Fitting a nanobody to a DUF669 domain-containing protein

How do you grip a surface that water already suits so well? This site on a DUF669 domain-containing protein spreads across strands and loops, mixing acidic and basic side chains with a few greasy ones. A binder has to repay the cost of stripping water from every charge it covers.

The target: MATVSLKEITESSGRPYLPNGTYTLRIVEAERKVSSKGNDMVAVVAEVVEPTEVNGPNGFVEVGGVQVRDYPLIPSRSLKEYHKIFDLPEEFELEDYDEIADGIKGKAFKAVLYTKSEARMDEITGDPMIDPISNQPLATYRYNVERRLEAAPDHDLG

The starting nanobody: QVQLQESGGGLVQAGDSLRLSCTTSGSTYSINAYGWFRQAPGEEREFGASIDDDGYTHYADSVKGRFTISRDNAKNTVYLQMNSLKAEDTAVYYCAAKEYPTDDDEPGVLYWGQGTQVTVSS

This is the structural model for those sequences.
């Protein structure tokens, strides 16, 4: 069986590939946010708790602590999933949502993640970022939460 | 939601070095990238340097090799180290921060500091 090598593939530094699948995440930040269009949402920042290592395109990589971001609108099906898994109120006043969002910090849940590979752009200028050695575009990964499945017990990787 | 505070500007001689700082506060978890821009008198604001959350940097040709952007996440601070300063580097220097995009804000929202004056005498 032939060995395939990925050594020549340029990868994004500081951000690993996460295979599509189910992960345990822990919420490290959650706050109510209003978009530039005036729509209410929740900014959720979570980190991967389990698995701590995955087999990516360039071999095994450490993924414990990788941050995943999710921005469910208020209201939305995505937000309903959070409310279901954490047994949050089905009805609420919008002014109370800051407290509700604060209440989910530190909670863990199982999620289905989907990773998109994208060309790396300078976030400030919008210009493509080029690897000066290979003269090829650098790549990055955007992690998306497809599903929020169930609450999980809090646990610490270390 | 995000606030930026520049410091470190001033009057220096050509050939000197100067380090600018930009401290961020508020919802710093939402910030994807930082940048430094500058505006000389009578000119439009121009890009100088940028650094993203993964540590990747980008520089305008006019400052490449002389300026270095860096960040200290523990202090929520971004730096611009300016070496071999020239009279043409005289400008107001602005810190900028850009949020991660959301469904409603793509690209993400850009915030600006108030600016700090750098004057390089020949």

Each binding verdict here is a prediction drawn from a modeled structure, and nothing is measured. Residues are numbered sequentially along each chain, with no antibody scheme. Swaps always belong to the binder, and each mutant is built on, and compared with, the running best.

1. In the binder's CDR1 loop, Tyr29 rests on the target's Glu29 and Val45, and its backbone hydrogen-bonds to Arg69. In CDR3, Glu99 forms a salt bridge with target Lys33, while Tyr100 lies against target Arg69 and hydrogen-bonds to it. What does Y29W+E99R+Y100D mean for binding? Predicted binding becomes far weaker, and no reliable docked arrangement emerges. Putting arginine opposite a lysine is a plausible cause, though the bulkier ring at 29 and the missing ring at 100 could also contribute.

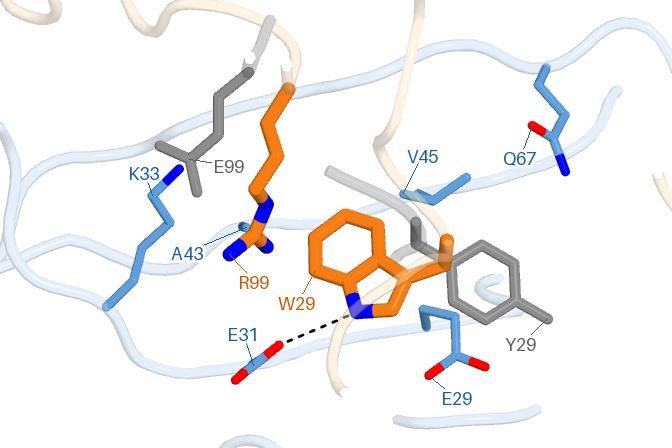
Y29W and E99R near target Glu29, Glu31, Lys33 and Val45, with old side chains gray, new ones orange and target residues blue. These views use one predicted model apiece and draw its polar contacts as dashes; only those that persist from model to model count as bonds in the text.

2. Asn32 in CDR1 touches and hydrogen-bonds to target Glu123, and Glu99 pairs with target Lys33. Is binding preserved in N32L+E99D? Preserved and improved, the model predicts, so this becomes the running best. Leu32 leans on Glu123 without the hydrogen bond, the shorter Asp99 keeps the salt bridge, and binder Asp53 gains one with target Arg15. The old hydrogen bond seems dispensable, but neither swap can claim the gain alone.

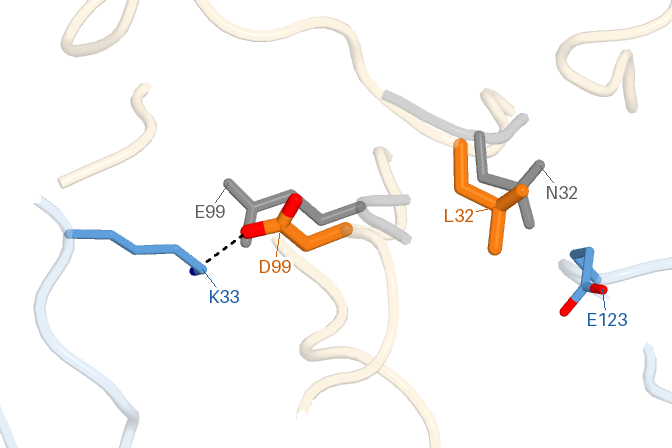
N32L and E99D with target Lys33 and Glu123.

3. Binder Tyr29 now lies against the target's Glu31 and Lys33, hydrogen-bonding to the lysine. Is Y29I a stronger binder? Yes, it is predicted to be stronger, and the swap stays. Ile29 settles against the target's Glu29, Glu31 and Val45. A compact, branched hydrocarbon probably fits the valine and the carbon stems of the glutamates well enough to outweigh the lost hydrogen bond.

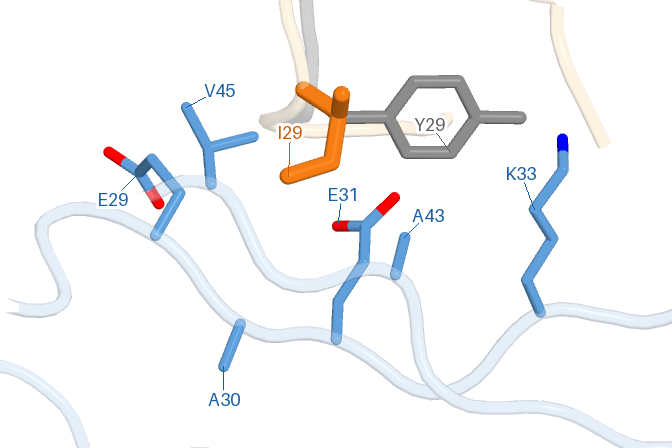
Y29I with target Glu29, Glu31, Lys33 and Val45.

4. Tyr100 in CDR3 both packs against target Arg69 and hydrogen-bonds to it. Does Y100L make binding tighter, looser or the same? Much looser, by prediction. Leu100 finds no lasting partner and the binder shifts. Some new contacts form, but binder Thr28 and Ser30 lose their hydrogen bonds to target Glu31 and Arg69, respectively. Leucine has neither a flat ring nor a hydroxyl to offer arginine, so tyrosine probably helps anchor the whole pose.

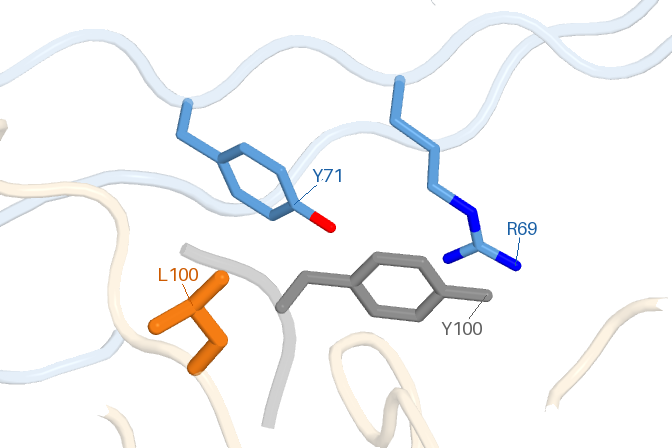
Y100L with target Arg69 and Tyr71.

5. Ser30 in CDR1 hydrogen-bonds to target Arg69, His58 in CDR2 touches and hydrogen-bonds to target Asp122, and Thr102 in CDR3 sits on target Met41 and Tyr71. What does S30Q+H58K+T102P do to binding? It strengthens predicted binding, and all three swaps carry forward. Gln30 only grazes Arg69, but Lys58 forms a salt bridge with target Asp127, and Pro102 keeps the Met41 and Tyr71 packing. The backbones of binder Pro101 and Pro102 now hydrogen-bond to target Arg142, and binder Asp104 trades target Ser35 for a salt bridge with Lys116. A stiffer CDR3 and the new charge pairs may both help.

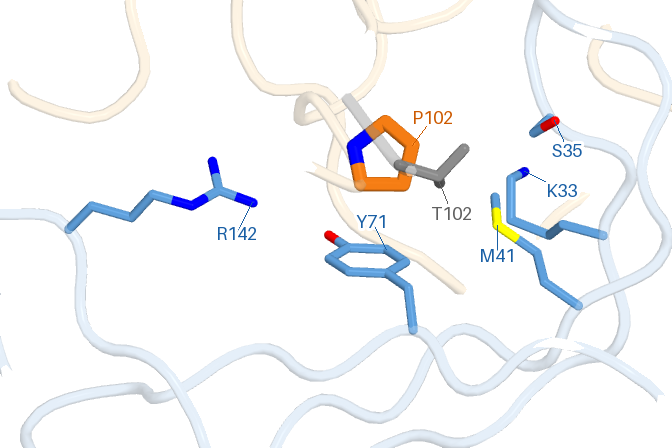
T102P with target Met41, Tyr71 and Arg142.

6. Gly35, at the end of CDR1, only brushes target Ile124. Is G35F a poorer binder than the running best? Yes, a far poorer one in the prediction, with no dependable pose. A ring near an isoleucine sounds attractive, but the binder's Ala33, Phe37, Phe47 and Ser50 already surround Ile124. The glycine probably leaves room that the target needs.

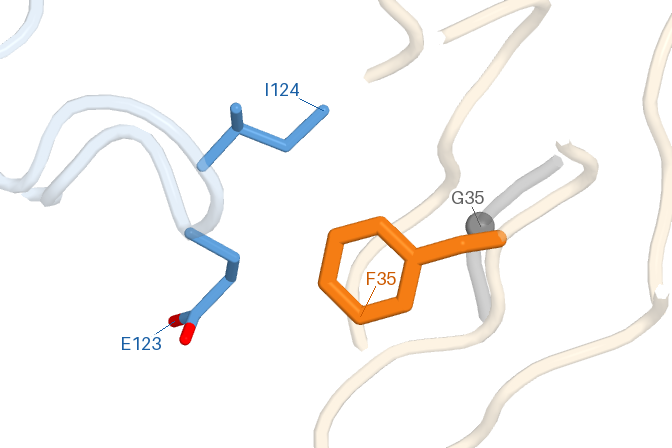
G35F with target Glu123 and Ile124.

7. Leu32 in CDR1 leans on target Glu123. What consequence does L32F have? Computed binding becomes much weaker. Phe32 still touches Glu123, so the contacts do not explain the drop. A rigid aromatic ring may be harder to accommodate beside this acid than asparagine or leucine.

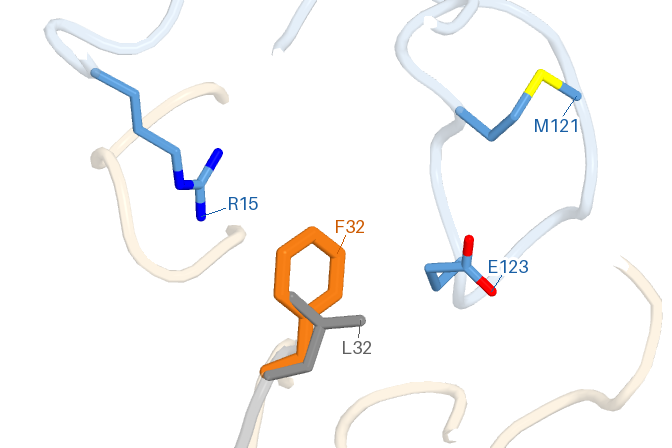
L32F with target Arg15, Met121 and Glu123.

8. Ala33 in CDR1 packs against target Ile124. In CDR3, Asp99 pairs with target Lys33 and Asp105 just reaches target Lys37. Does binding survive A33V+D99K+D105L? No, it is predicted to fall sharply, and the model cannot place the binder with confidence. Valine may crowd Ile124, and Lys99 would face another lysine. Both mutants with a positive charge at 99 fare badly, which suggests a preference for acid, though each carries other swaps.

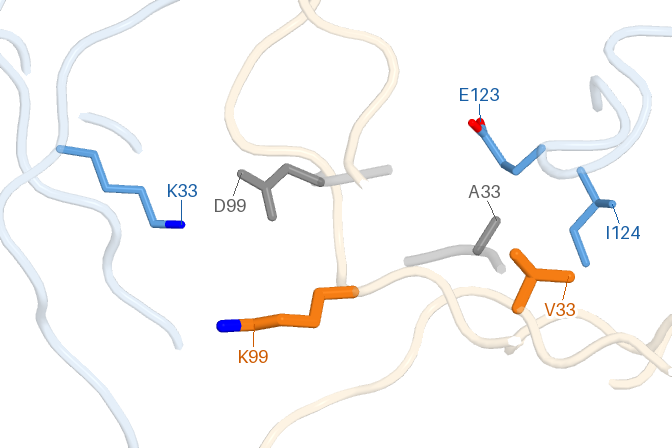
A33V and D99K with target Lys33, Glu123 and Ile124.

9. Leu32 rests on target Glu123, while in CDR3 Asp103 skims target Arg142 and Leu110 skims target Ile124. Does L32Q+D103S+L110M bind more strongly? Yes, the prediction is stronger, making this the running best. Gln32 keeps the Glu123 contact, and Ser103 stays marginal. Met110 now packs against Ile124, and binder Pro101 gains contact with Glu123. Methionine's reach may complete the pocket around Ile124, and glutamine may suit an acidic neighbor, but their contributions cannot be separated.

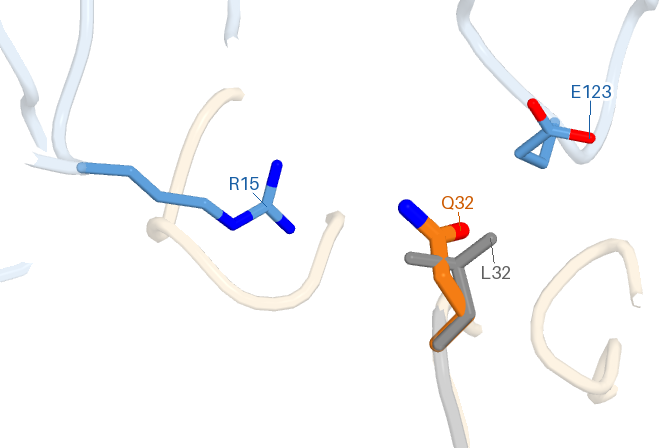
L32Q with target Arg15 and Glu123.

10. Lys58 in CDR2 pairs with target Asp127, and Val109 in CDR3 lies on target Ser35 and Ser36. What is the verdict on K58H+V109P: tighter, looser or the same? Looser, according to the model. His58 regains its hydrogen bond to Asp122 and touches target Met129, but the salt bridge is gone. Pro109 reaches only Ser36, and binder Pro101 loses Glu123. This fits a preference for lysine at 58, although the new proline could be responsible instead.

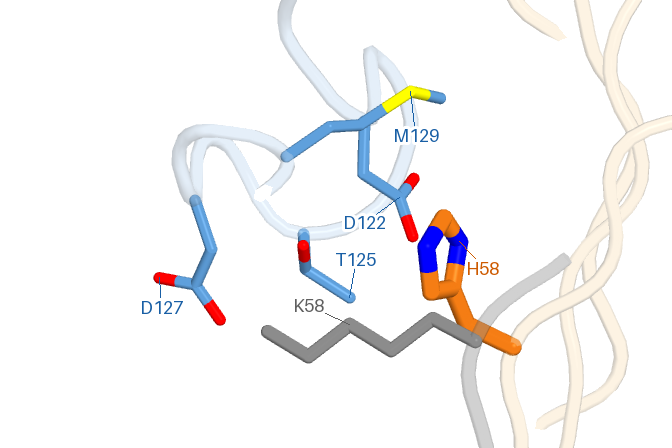
K58H with target Asp122, Thr125, Asp127 and Met129.

11. Ser50 in CDR2 hydrogen-bonds to target Asp122 and touches Ile124. In CDR3, Tyr100 holds target Arg69, while Pro101 touches target Glu123 and bonds through its backbone to Arg142. How does S50P+Y100A+P101L affect binding? It greatly weakens predicted binding, leaving no trustworthy pose. Losing Tyr100 may be enough, given the leucine result. Proline at 50 also removes a hydroxyl, and leucine at 101 may loosen the loop.

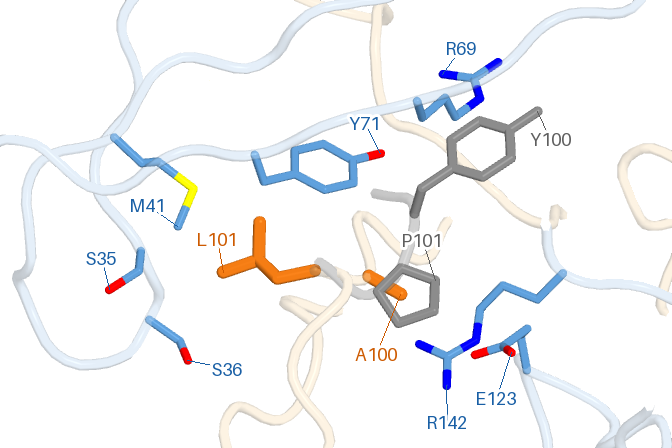
P101L and Y100A with target Arg69, Tyr71, Glu123 and Arg142.

12. Asp53 in CDR2 now makes only glancing contact with target Arg15, as does Ser103 in CDR3 with target Arg142. Does D53G+S103R bind more poorly than the running best? Yes, it is predicted to be poorer. Gly53 has no stable partner, while Arg103 bonds to the backbone of target Tyr71 and touches Leu73. Over in CDR1, Thr28 loses its hydrogen bonds to target Glu29 and Glu31. The new contacts, including some at binder positions 29 and 58, apparently fail to cover the losses.

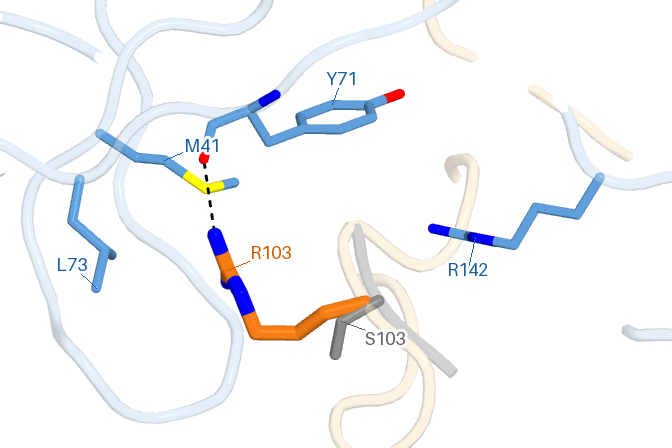
S103R with target Met41, Tyr71, Leu73 and Arg142.

13. Ser27 in CDR1 hydrogen-bonds to target Glu31 and Lys33, while Gly55 in CDR2 has no consistent partner. What follows from S27T+G55E? Very little: predicted binding is about unchanged, and the running best stays. Thr27 keeps the bond to Glu31 but not to Lys33, and Glu55 also finds no partner. A small hydroxyl-bearing side chain seems sufficient at 27.

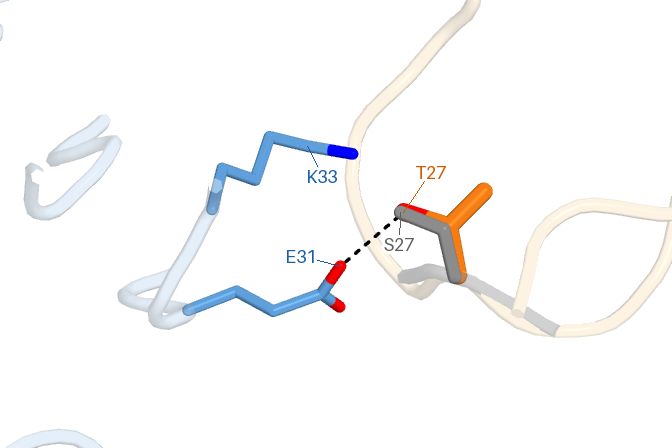
S27T with target Glu31 and Lys33.

14. Tyr56 in CDR2 lies against target Arg120, Met129 and Leu138 and hydrogen-bonds to the Ser12 backbone. Glu106 in CDR3 hydrogen-bonds along the target's Ser35, Ser36 and Lys37. Is binding retained in Y56T+E106D? No, the model predicts a steep reduction and gives no convincing complex. Threonine probably cannot cover the ring's footprint, and aspartate may fall short of the serines. Either could account for the loss.

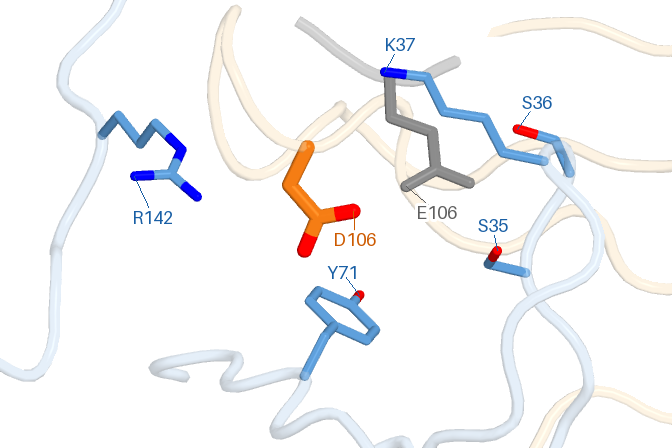
E106D with target Ser35, Ser36 and Lys37.

15. Ser27 still hydrogen-bonds to target Glu31 and Lys33. Is S27Y a stronger binder? No, it is expected to be weaker. Tyr27 rests on Glu31 but makes neither hydrogen bond, and binder Ile29 loses its contact with Glu31. Serine and threonine hold a hydroxyl near the backbone, whereas tyrosine probably carries it too far out.

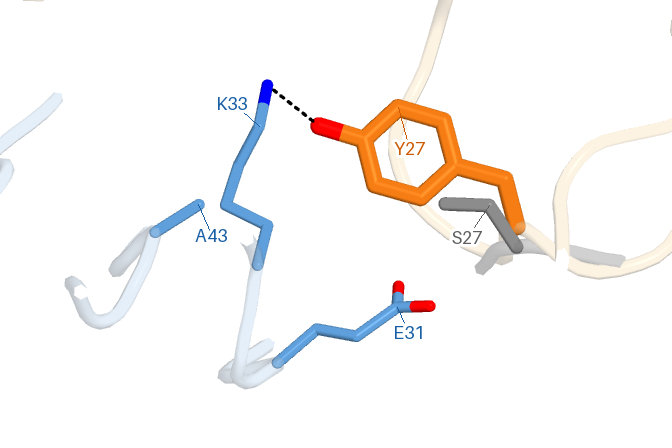
S27Y with target Glu31, Lys33 and Ala43.

The best design overall is mutant 9, which carries Y29I+S30Q+N32Q+H58K+E99D+T102P+D103S+L110M relative to the start. Its interface is modeled with confidence, and its predicted binding is far better than the original's.

Its sequence: QVQLQESGGGLVQAGDSLRLSCTTSGSTIQIQAYGWFRQAPGEEREFGASIDDDGYTKYADSVKGRFTISRDNAKNTVYLQMNSLKAEDTAVYYCAAKDYPPSDDEPGVMYWGQGTQVTVSS

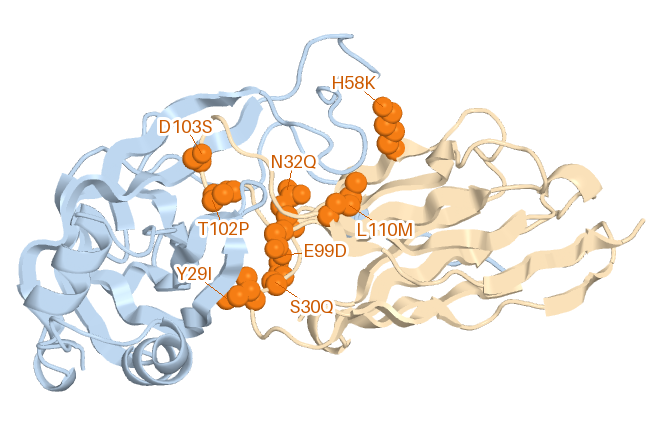
The whole final complex, with the target pale blue, the binder pale orange and side chains that differ from the start as orange spheres.

So what does this target want? The predictions favor a snug pocket for its Ile124, lined by the binder's Ala33, Phe37, Phe47, Ser50 and Met110, with glycine left at 35. They favor Tyr100 against target Arg69, a compact hydrophobic residue at binder position 29 and a small hydroxyl at 27.

With less certainty, since the evidence comes from combined swaps or contacts alone, they favor matched charges: binder Asp99 with target Lys33, Lys58 with Asp127, and Asp52 and Asp54 with Arg120. The same caution applies to keeping the binder's Tyr56 over target Met129 and Leu138, its Pro101 and Pro102 beside target Arg142, and its Glu106 long enough to reach the target's serine pair.

The predictions argue against aromatic bulk at binder positions 27, 32 and 35, against giving up Tyr100 and, more tentatively, against a positive charge at 99.